The target is YuzD, a putative disulfide oxidoreductase from Bacillus subtilis.

Target sequence: MMKPVMLSVYGAENVCASCVNMPTAKDTYEWLEAALKRKYPNQPFEMQYIDIHEPPDNEHAKELAEKIRNDEYFYPLVLVEDKIVGEGNPKLKDVYEEMEKHGYTENR

Starting nanobody, numbered sequentially along the chain: QVQLVESGGGLVQAGGSLRLSCAASGFTSDDYVMAWFRRAPGKEREFVAAIIWLFGFTFYTDSVKGRFTISRDHAKNTVSLQMNSLRPEDTAVYYCAAGDDGQFAVPEEEYDYWGQGTRVTVSA

The two are predicted to dock like this:
Amino acid sequence: MMKPVMLSVYGAENVCASCVNMPTAKDTYEWLEAALKRKYPNQPFEMQYIDIHEPPDNEHAKELAEKIRNDEYFYPLVLVEDKIVGEGNPKLKDVYEEMEKHGYTENR
Amino acid sequence: QVQLVESGGGLVQAGGSLRLSCAASGFTSDDYVMAWFRRAPGKEREFVAAIIWLFGFTFYTDSVKGRFTISRDHAKNTVSLQMNSLRPEDTAVYYCAAGDDGQFAVPEEEYDYWGQGTRVTVSA
């Protein structure tokens, strides 16, 4: 049985005043979830949203959240497993390419 | 050969309504975002609304929320912008745009394909 891939979306709910009219990281999470369910309808995957100010208790997530808070990356930051596949404005094509490296196949 | 063709522009009195339509062709997948932008006289082109083609998620600039509705028709391969309660400041050339990466984008640089524009004039 293929192990479901984990996708992680790092973000923050609070945006600066000059960032009004921009999609939130939660919007990105929801959009990616819908896109992946349509692309791979019979191949389960897992998703998590990680608030960069309240990361889960594991070292990788805490380190990456700190780097985002220190402006080393832009959010929303999207990972497939431990590989960054998008930052700021992730591209669906890049996410699909990484999923397919993990054995996902369109319409299976 | 992605092509976008707008229609539905015209002259309308303030408080009135118009519906713009954008016919799309030539896409090789259904992973695209469709958007409307507008350029008022003497101003730069600005984002109005977007829809994720596959899933119908929508996003609007604040000045049009509650008045404008973006929608899609899969059978006709069109995107529409229903504009209600029009104001003189909505006067602009409205452009249909598309990006093939399927993500919301506000900067116009993220859109690869553009229509010719359709003029909307709202008289006082």

Every structure and every change in binding described here is a computed prediction, not a lab measurement.

## Variant 1

Would I52→F/G102→A be expected to raise or lower binding relative to the starting design?

Prediction: Neither; binding likely stays about the same. The edits put an aromatic ring in the binder's CDR2 loop and add a methyl group to CDR3. The nanobody cannot be placed reliably on the target before or after, so there are no contacts to compare. The starting design remains the incumbent, the best design so far.

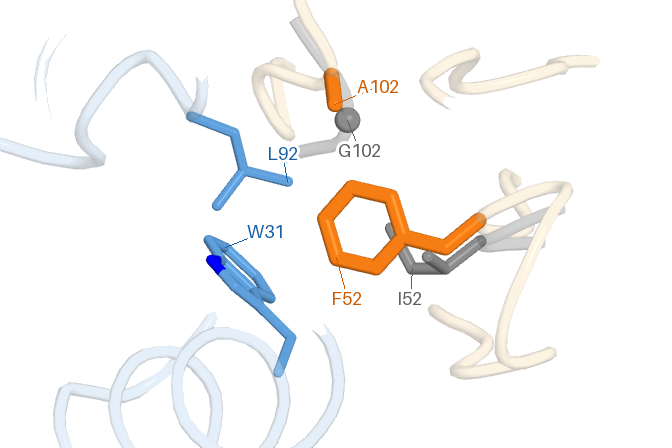
Binder edits G102→A and I52→F with target W31 and L92, showing old side chains in gray, new ones in orange and target residues in blue. These views use one predicted model apiece and draw its polar contacts as dashes; the discussion ignores those that don't recur across predictions.

## Variant 2

Does G102→A/Q103→S make a stronger or weaker predicted binder?

Prediction: Neither; it is comparable to the incumbent. Alanine restricts the CDR3 backbone more than glycine does, and serine shortens the polar side chain next door. The binding position is still uncertain, and neither edit is kept.

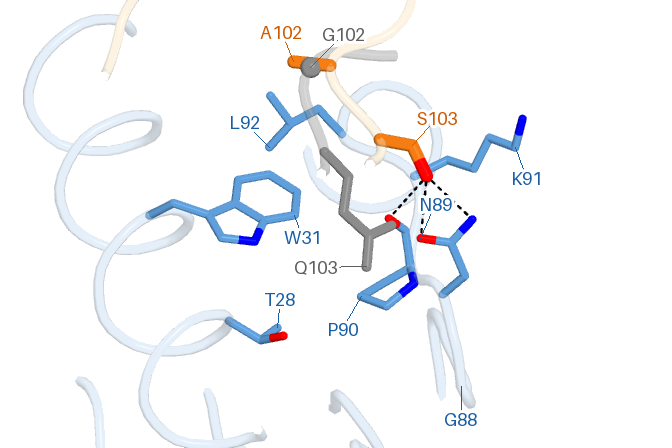
Binder edits Q103→S and G102→A with target T28, W31 and G88 to L92.

## Variant 3

How does L54→E/G102→F alter the way the binder recognises YuzD?

Prediction: Recognition is essentially unchanged. CDR2 trades a hydrophobic side chain for an acid, while CDR3 gains a bulky ring. No well-defined complex emerges, so the starting design stays.

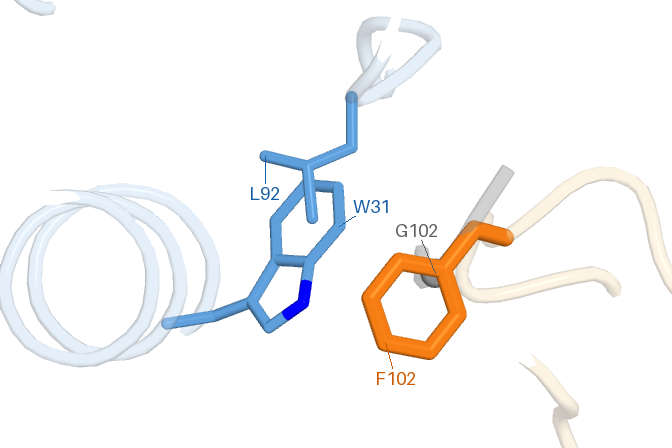
Binder edit G102→F with target W31 and L92.

## Variant 4

How does D101→N/Q103→S/F104→M measure up against the incumbent?

Prediction: It probably matches it. These CDR3 edits remove a negative charge, shorten a polar side chain and replace a rigid ring with flexible methionine. The binder still has no dependable position on the target, and none of the edits carries forward.

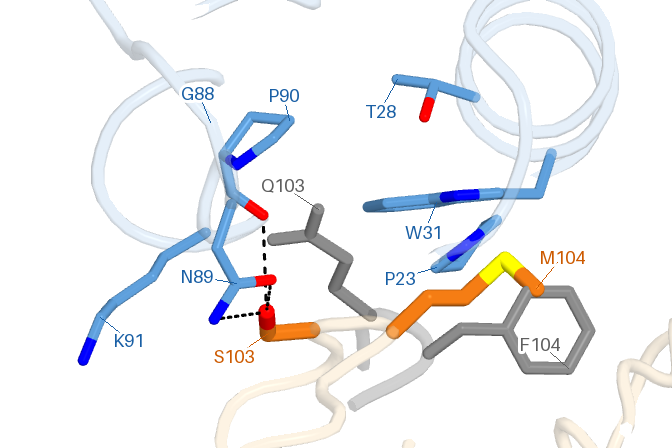
Binder edits Q103→S and F104→M with target P23, T28, W31 and G88 to K91.

## Variant 5

Does I52→F/F104→M weaken or strengthen the binder's modelled grip?

Prediction: It strengthens it greatly, and this variant becomes the incumbent. The previously unplaced nanobody now has a defined site. In CDR2, F52 rests against target W31 and L92. In CDR3, M104 meets the same tryptophan and forms a backbone hydrogen bond to target N89.

A flat ring and a pliable methionine plausibly suit the tryptophan's broad, largely nonpolar surface. Each edit has already appeared with other partners to no benefit, which suggests they work together, although those partners could have masked an individual effect.

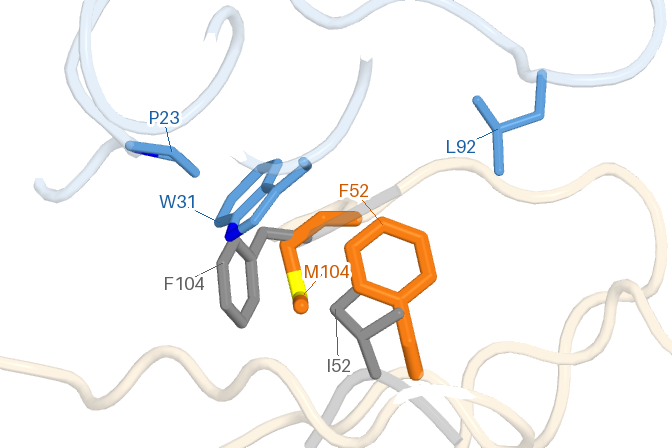
Binder edits F104→M and I52→F with target P23, W31 and L92.

## Variant 6

Relative to the incumbent, is D31→V/F59→Q expected to raise or lower binding?

Prediction: Lower it, most likely by a lot. In the incumbent, CDR1's D31 only grazes target R38 and Y96, while CDR2's F59 lies against the target loop at N21, M22 and P23. With valine and glutamine in their places, the binder has no reliable placement. Losing the ring's packing is a plausible cause, but the acid disappears at the same time. Both edits are dropped.

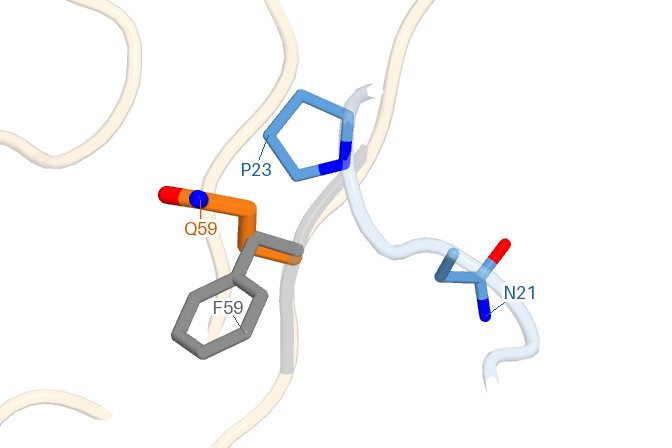
Binder edit F59→Q with target N21 and P23, the old binder laid onto the new pose.

## Variant 7

Would D100→E/Q103→S give a stronger or weaker predicted binder?

Prediction: Slightly weaker, so the incumbent stays. In CDR3, D100 makes a backbone hydrogen bond to target K93, whereas the longer E100 finds no lasting contact. Binder Q103 hydrogen-bonds to the backbone of target N89; S103 bonds to N89 and the backbone of P90, and still touches K91.

Elsewhere, binder F55 and F57 pick up some packing, but D101 stops packing against target K93 and M104 loses its bond to target N89. The small setback may reflect looser anchoring of CDR3.

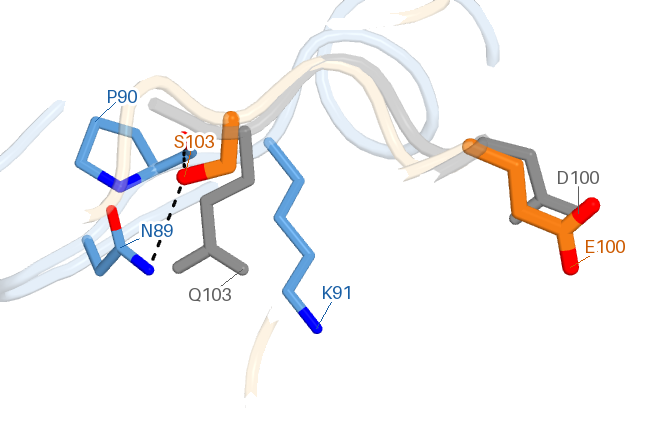
Binder edits Q103→S and D100→E with target N89, P90 and K91.

## Variant 8

What does D31→W/F57→K do to recognition of the target?

Prediction: Recognition worsens sharply, and the edits are discarded. In CDR2, F57 had covered E30, W31 and A34 on a target helix. Lysine replaces that flat surface with a flexible, charged chain, while binder position 31 swaps a small peripheral acid for a large ring. The complex becomes uncertain. Lost packing or new crowding could be responsible.

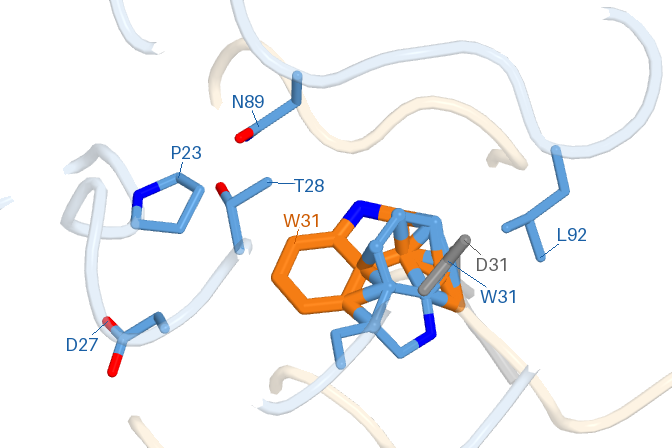
Binder edit D31→W with target P23, D27, T28, W31, N89 and L92, the old binder laid onto the new pose.

## Variant 9

How does F52→M/F55→Y/V106→H compare with the incumbent?

Prediction: It probably underperforms by a wide margin. All three edits alter nonpolar contacts: CDR2's F52 with target W31 and L92, CDR2's F55 with target A35 and L92, and CDR3's V106 with target M22. Afterwards, no convincing binding arrangement remains. Removing a ring and adding polar groups may suit these surfaces poorly, but the effects cannot be separated. The incumbent holds.

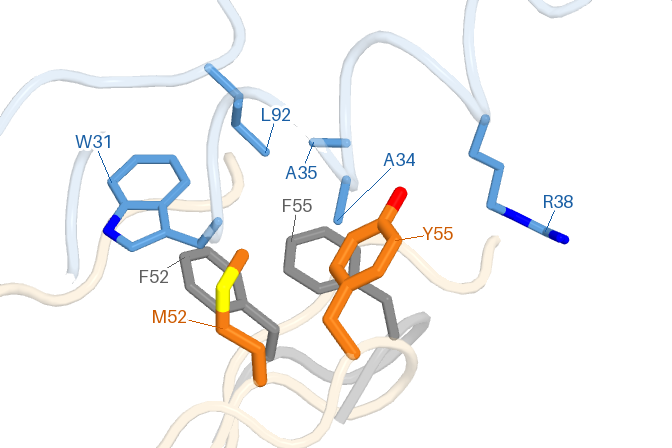
Binder edits F55→Y and F52→M with target W31, A34, A35, R38 and L92.

## Variant 10

Does D101→L/M104→Q loosen or tighten the predicted grip?

Prediction: It loosens it severely. In the incumbent's CDR3, D101 forms a salt bridge with target K91, and its backbone hydrogen-bonds to the backbone of target L92 and K93. Leucine cannot supply that charge pairing. Glutamine, although close to methionine in size, brings a polar amide to where binder M104 meets target W31. Either mismatch could explain why the binder no longer settles on a site, and neither edit is kept.

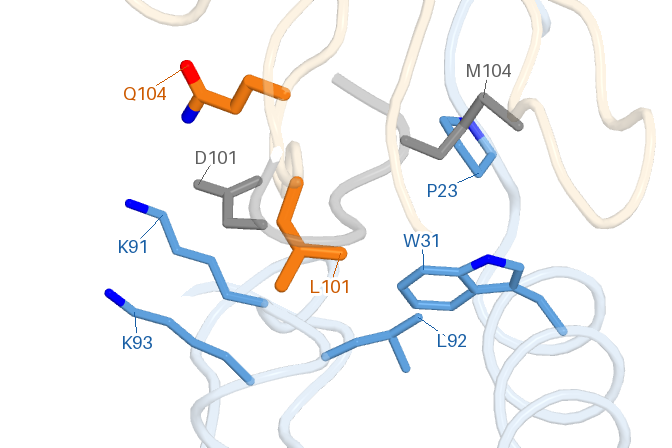
Binder edits D101→L and M104→Q with target P23, W31 and K91 to K93.

## Variant 11

Should we expect G102→A/V106→T to raise or lower binding?

Prediction: Neither; binding is likely unchanged. In CDR3, A102 preserves glycine's backbone hydrogen bond with target L92 and adds packing against that leucine. T106 gives up valine's contact with target M22, touching N21 and P23 instead and hydrogen-bonding to the N21 backbone.

Meanwhile, binder F55 gains contact with target W31 and A34, and binder F59 loses target N21 and M22. The gains and losses may cancel, and the incumbent stays.

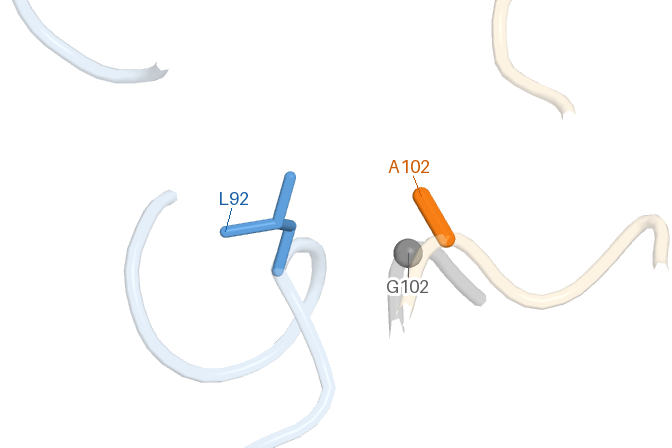
Binder edit G102→A with target L92.

## Variant 12

With D31→E/F52→L, is the binder predicted to be stronger or weaker?

Prediction: Weaker, so the edits are dropped. CDR1's longer E31 reaches target Y96 for a hydrogen bond that aspartate did not make. In CDR2, however, L52 touches only target W31, where phenylalanine also reached L92.

Binder F55 loses target L92 too, and binder D101 and G102 lose backbone bonds to target K93 and L92, respectively. A poorer fit around that leucine seems to outweigh the additions, which include a salt bridge from binder D100 to target K93.

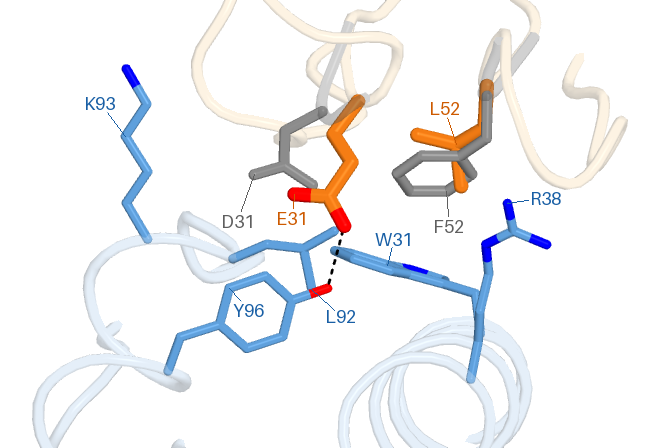
Binder edits D31→E and F52→L with target W31, R38, L92, K93 and Y96.

## Variant 13

How does L54→D/G102→A change recognition of YuzD?

Prediction: Recognition improves, making this the new incumbent. In CDR2, L54 simply leaned against target R38; D54 keeps that contact and adds a salt bridge. In CDR3, A102 again adds packing against target L92 while retaining the backbone bond. Binder D31 also pairs with target K39, and binder F55 spreads onto target W31 and A34, although F57 and F59 give up some packing.

Since G102→A brings no net gain in variant 11, matching the arginine's charge is the likelier explanation, but L54→D is not tested alone.

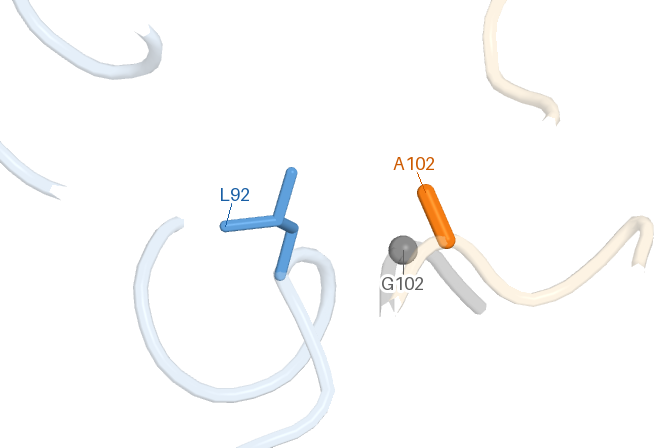
Binder edit G102→A with target L92.

## Variant 14

How does F55→V/D101→N fare against this incumbent?

Prediction: It probably underperforms. CDR2's F55 spans target W31, A34, A35, R38 and L92, whereas the smaller valine reaches only the alanines. CDR3's D101 forms salt bridges with target K91 and K93, whereas neutral asparagine merely touches K91. Binder F52 also loses target L92, and binder D31 loses its pairing with target K39. Reduced nonpolar coverage and lost charge pairing may both contribute. Neither edit carries forward.

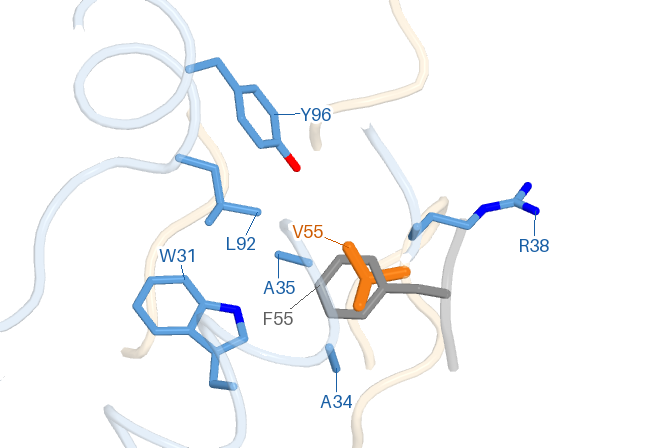
Binder edit F55→V with target W31, A34, A35, R38, L92 and Y96.

## Variant 15

Does F52→I/D54→E strengthen or weaken the computed grip?

Prediction: It weakens it greatly, and the incumbent stands. Both edits lie in CDR2. E54 retains the salt bridge to target R38 and adds a backbone hydrogen bond to it, but I52 keeps target W31 while losing L92. Binder M104 also loses its packing against target T28 and its bond to N89, and binder D31 parts from target K39.

The resemblance to variant 12 points to the missing ring at position 52, though the longer acid may share the blame.

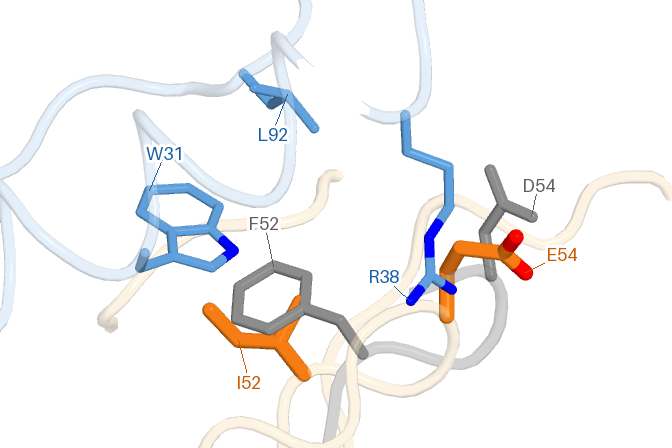
Binder edits D54→E and F52→I with target W31, R38 and L92.

## Variant 16

Would Y32→R/G99→A/Q103→S be expected to raise or lower binding?

Prediction: Raise it, most likely, and all three edits are kept. Neither position 32 in CDR1 nor position 99 in CDR3 touches the target consistently, before or after. Binder S103 hydrogen-bonds to target N89, replacing glutamine's bond to that residue's backbone, and stays against K91. Binder E110 gains a salt bridge with target K91, while M104 loses its contacts with target T28 and N89.

These contacts do not clearly explain the gain. Q103→S is also part of the slight setback in variant 7, so R32 and A99 may help indirectly by shaping the loops.

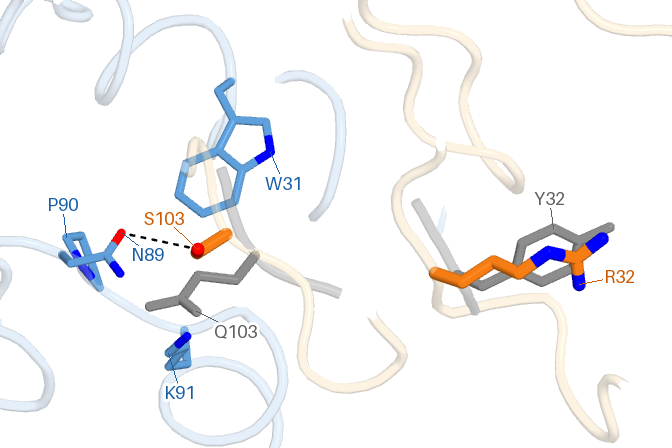
Binder edits Q103→S and Y32→R with target W31, N89, P90 and K91.

## What YuzD wants from a binder

The best design overall is variant 16, which carries Y32→R/I52→F/L54→D/G99→A/G102→A/Q103→S/F104→M. It is predicted to bind far better than the starting design, with moderate confidence in the modelled interface.

Final sequence: QVQLVESGGGLVQAGGSLRLSCAASGFTSDDRVMAWFRRAPGKEREFVAAIFWDFGFTFYTDSVKGRFTISRDHAKNTVSLQMNSLRPEDTAVYYCAAADDASMAVPEEEYDYWGQGTRVTVSA

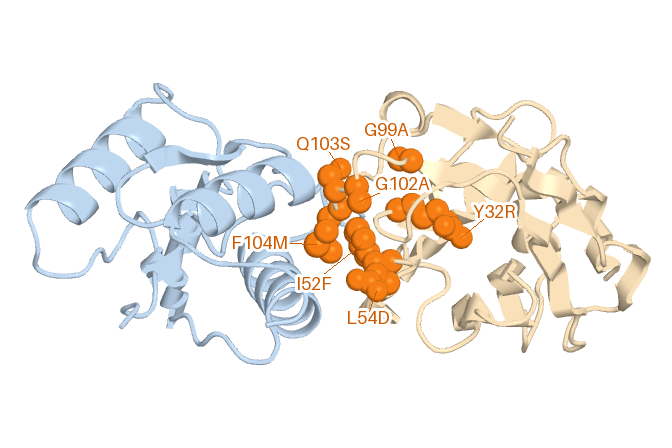
The whole final complex, with the target in pale blue, the binder in pale orange and side chains that differ from the start as orange spheres.

The predictions favor a nonpolar core around target W31 and L92. Binder F52 and F55 each touch both residues, flexible M104 adds to the cover on the tryptophan, and a small residue at 102 bonds to the leucine's backbone. Binder F57 extends the packing along the helix, while F59 and V106 meet the target loop around P23.

Around that core, they favor acids facing the target's basic residues: binder D54 at target R38, D31 at target K39 and E110 at target K91. Binder D101 sits against target K91 and K93, although its earlier salt bridges are absent from the final model. A polar side chain at binder position 103 supplies a hydrogen bond to target N89.

The changes to avoid are replacing F52 with a nonaromatic side chain, shrinking F55, putting polar groups at binder positions 55, 57, 59 or 104, and removing the acids at 31 or 101. Each comes bundled with other edits, so these warnings are inferences. The most consistent concerns F52: once it is in place, every variant that replaces it is predicted to bind less well.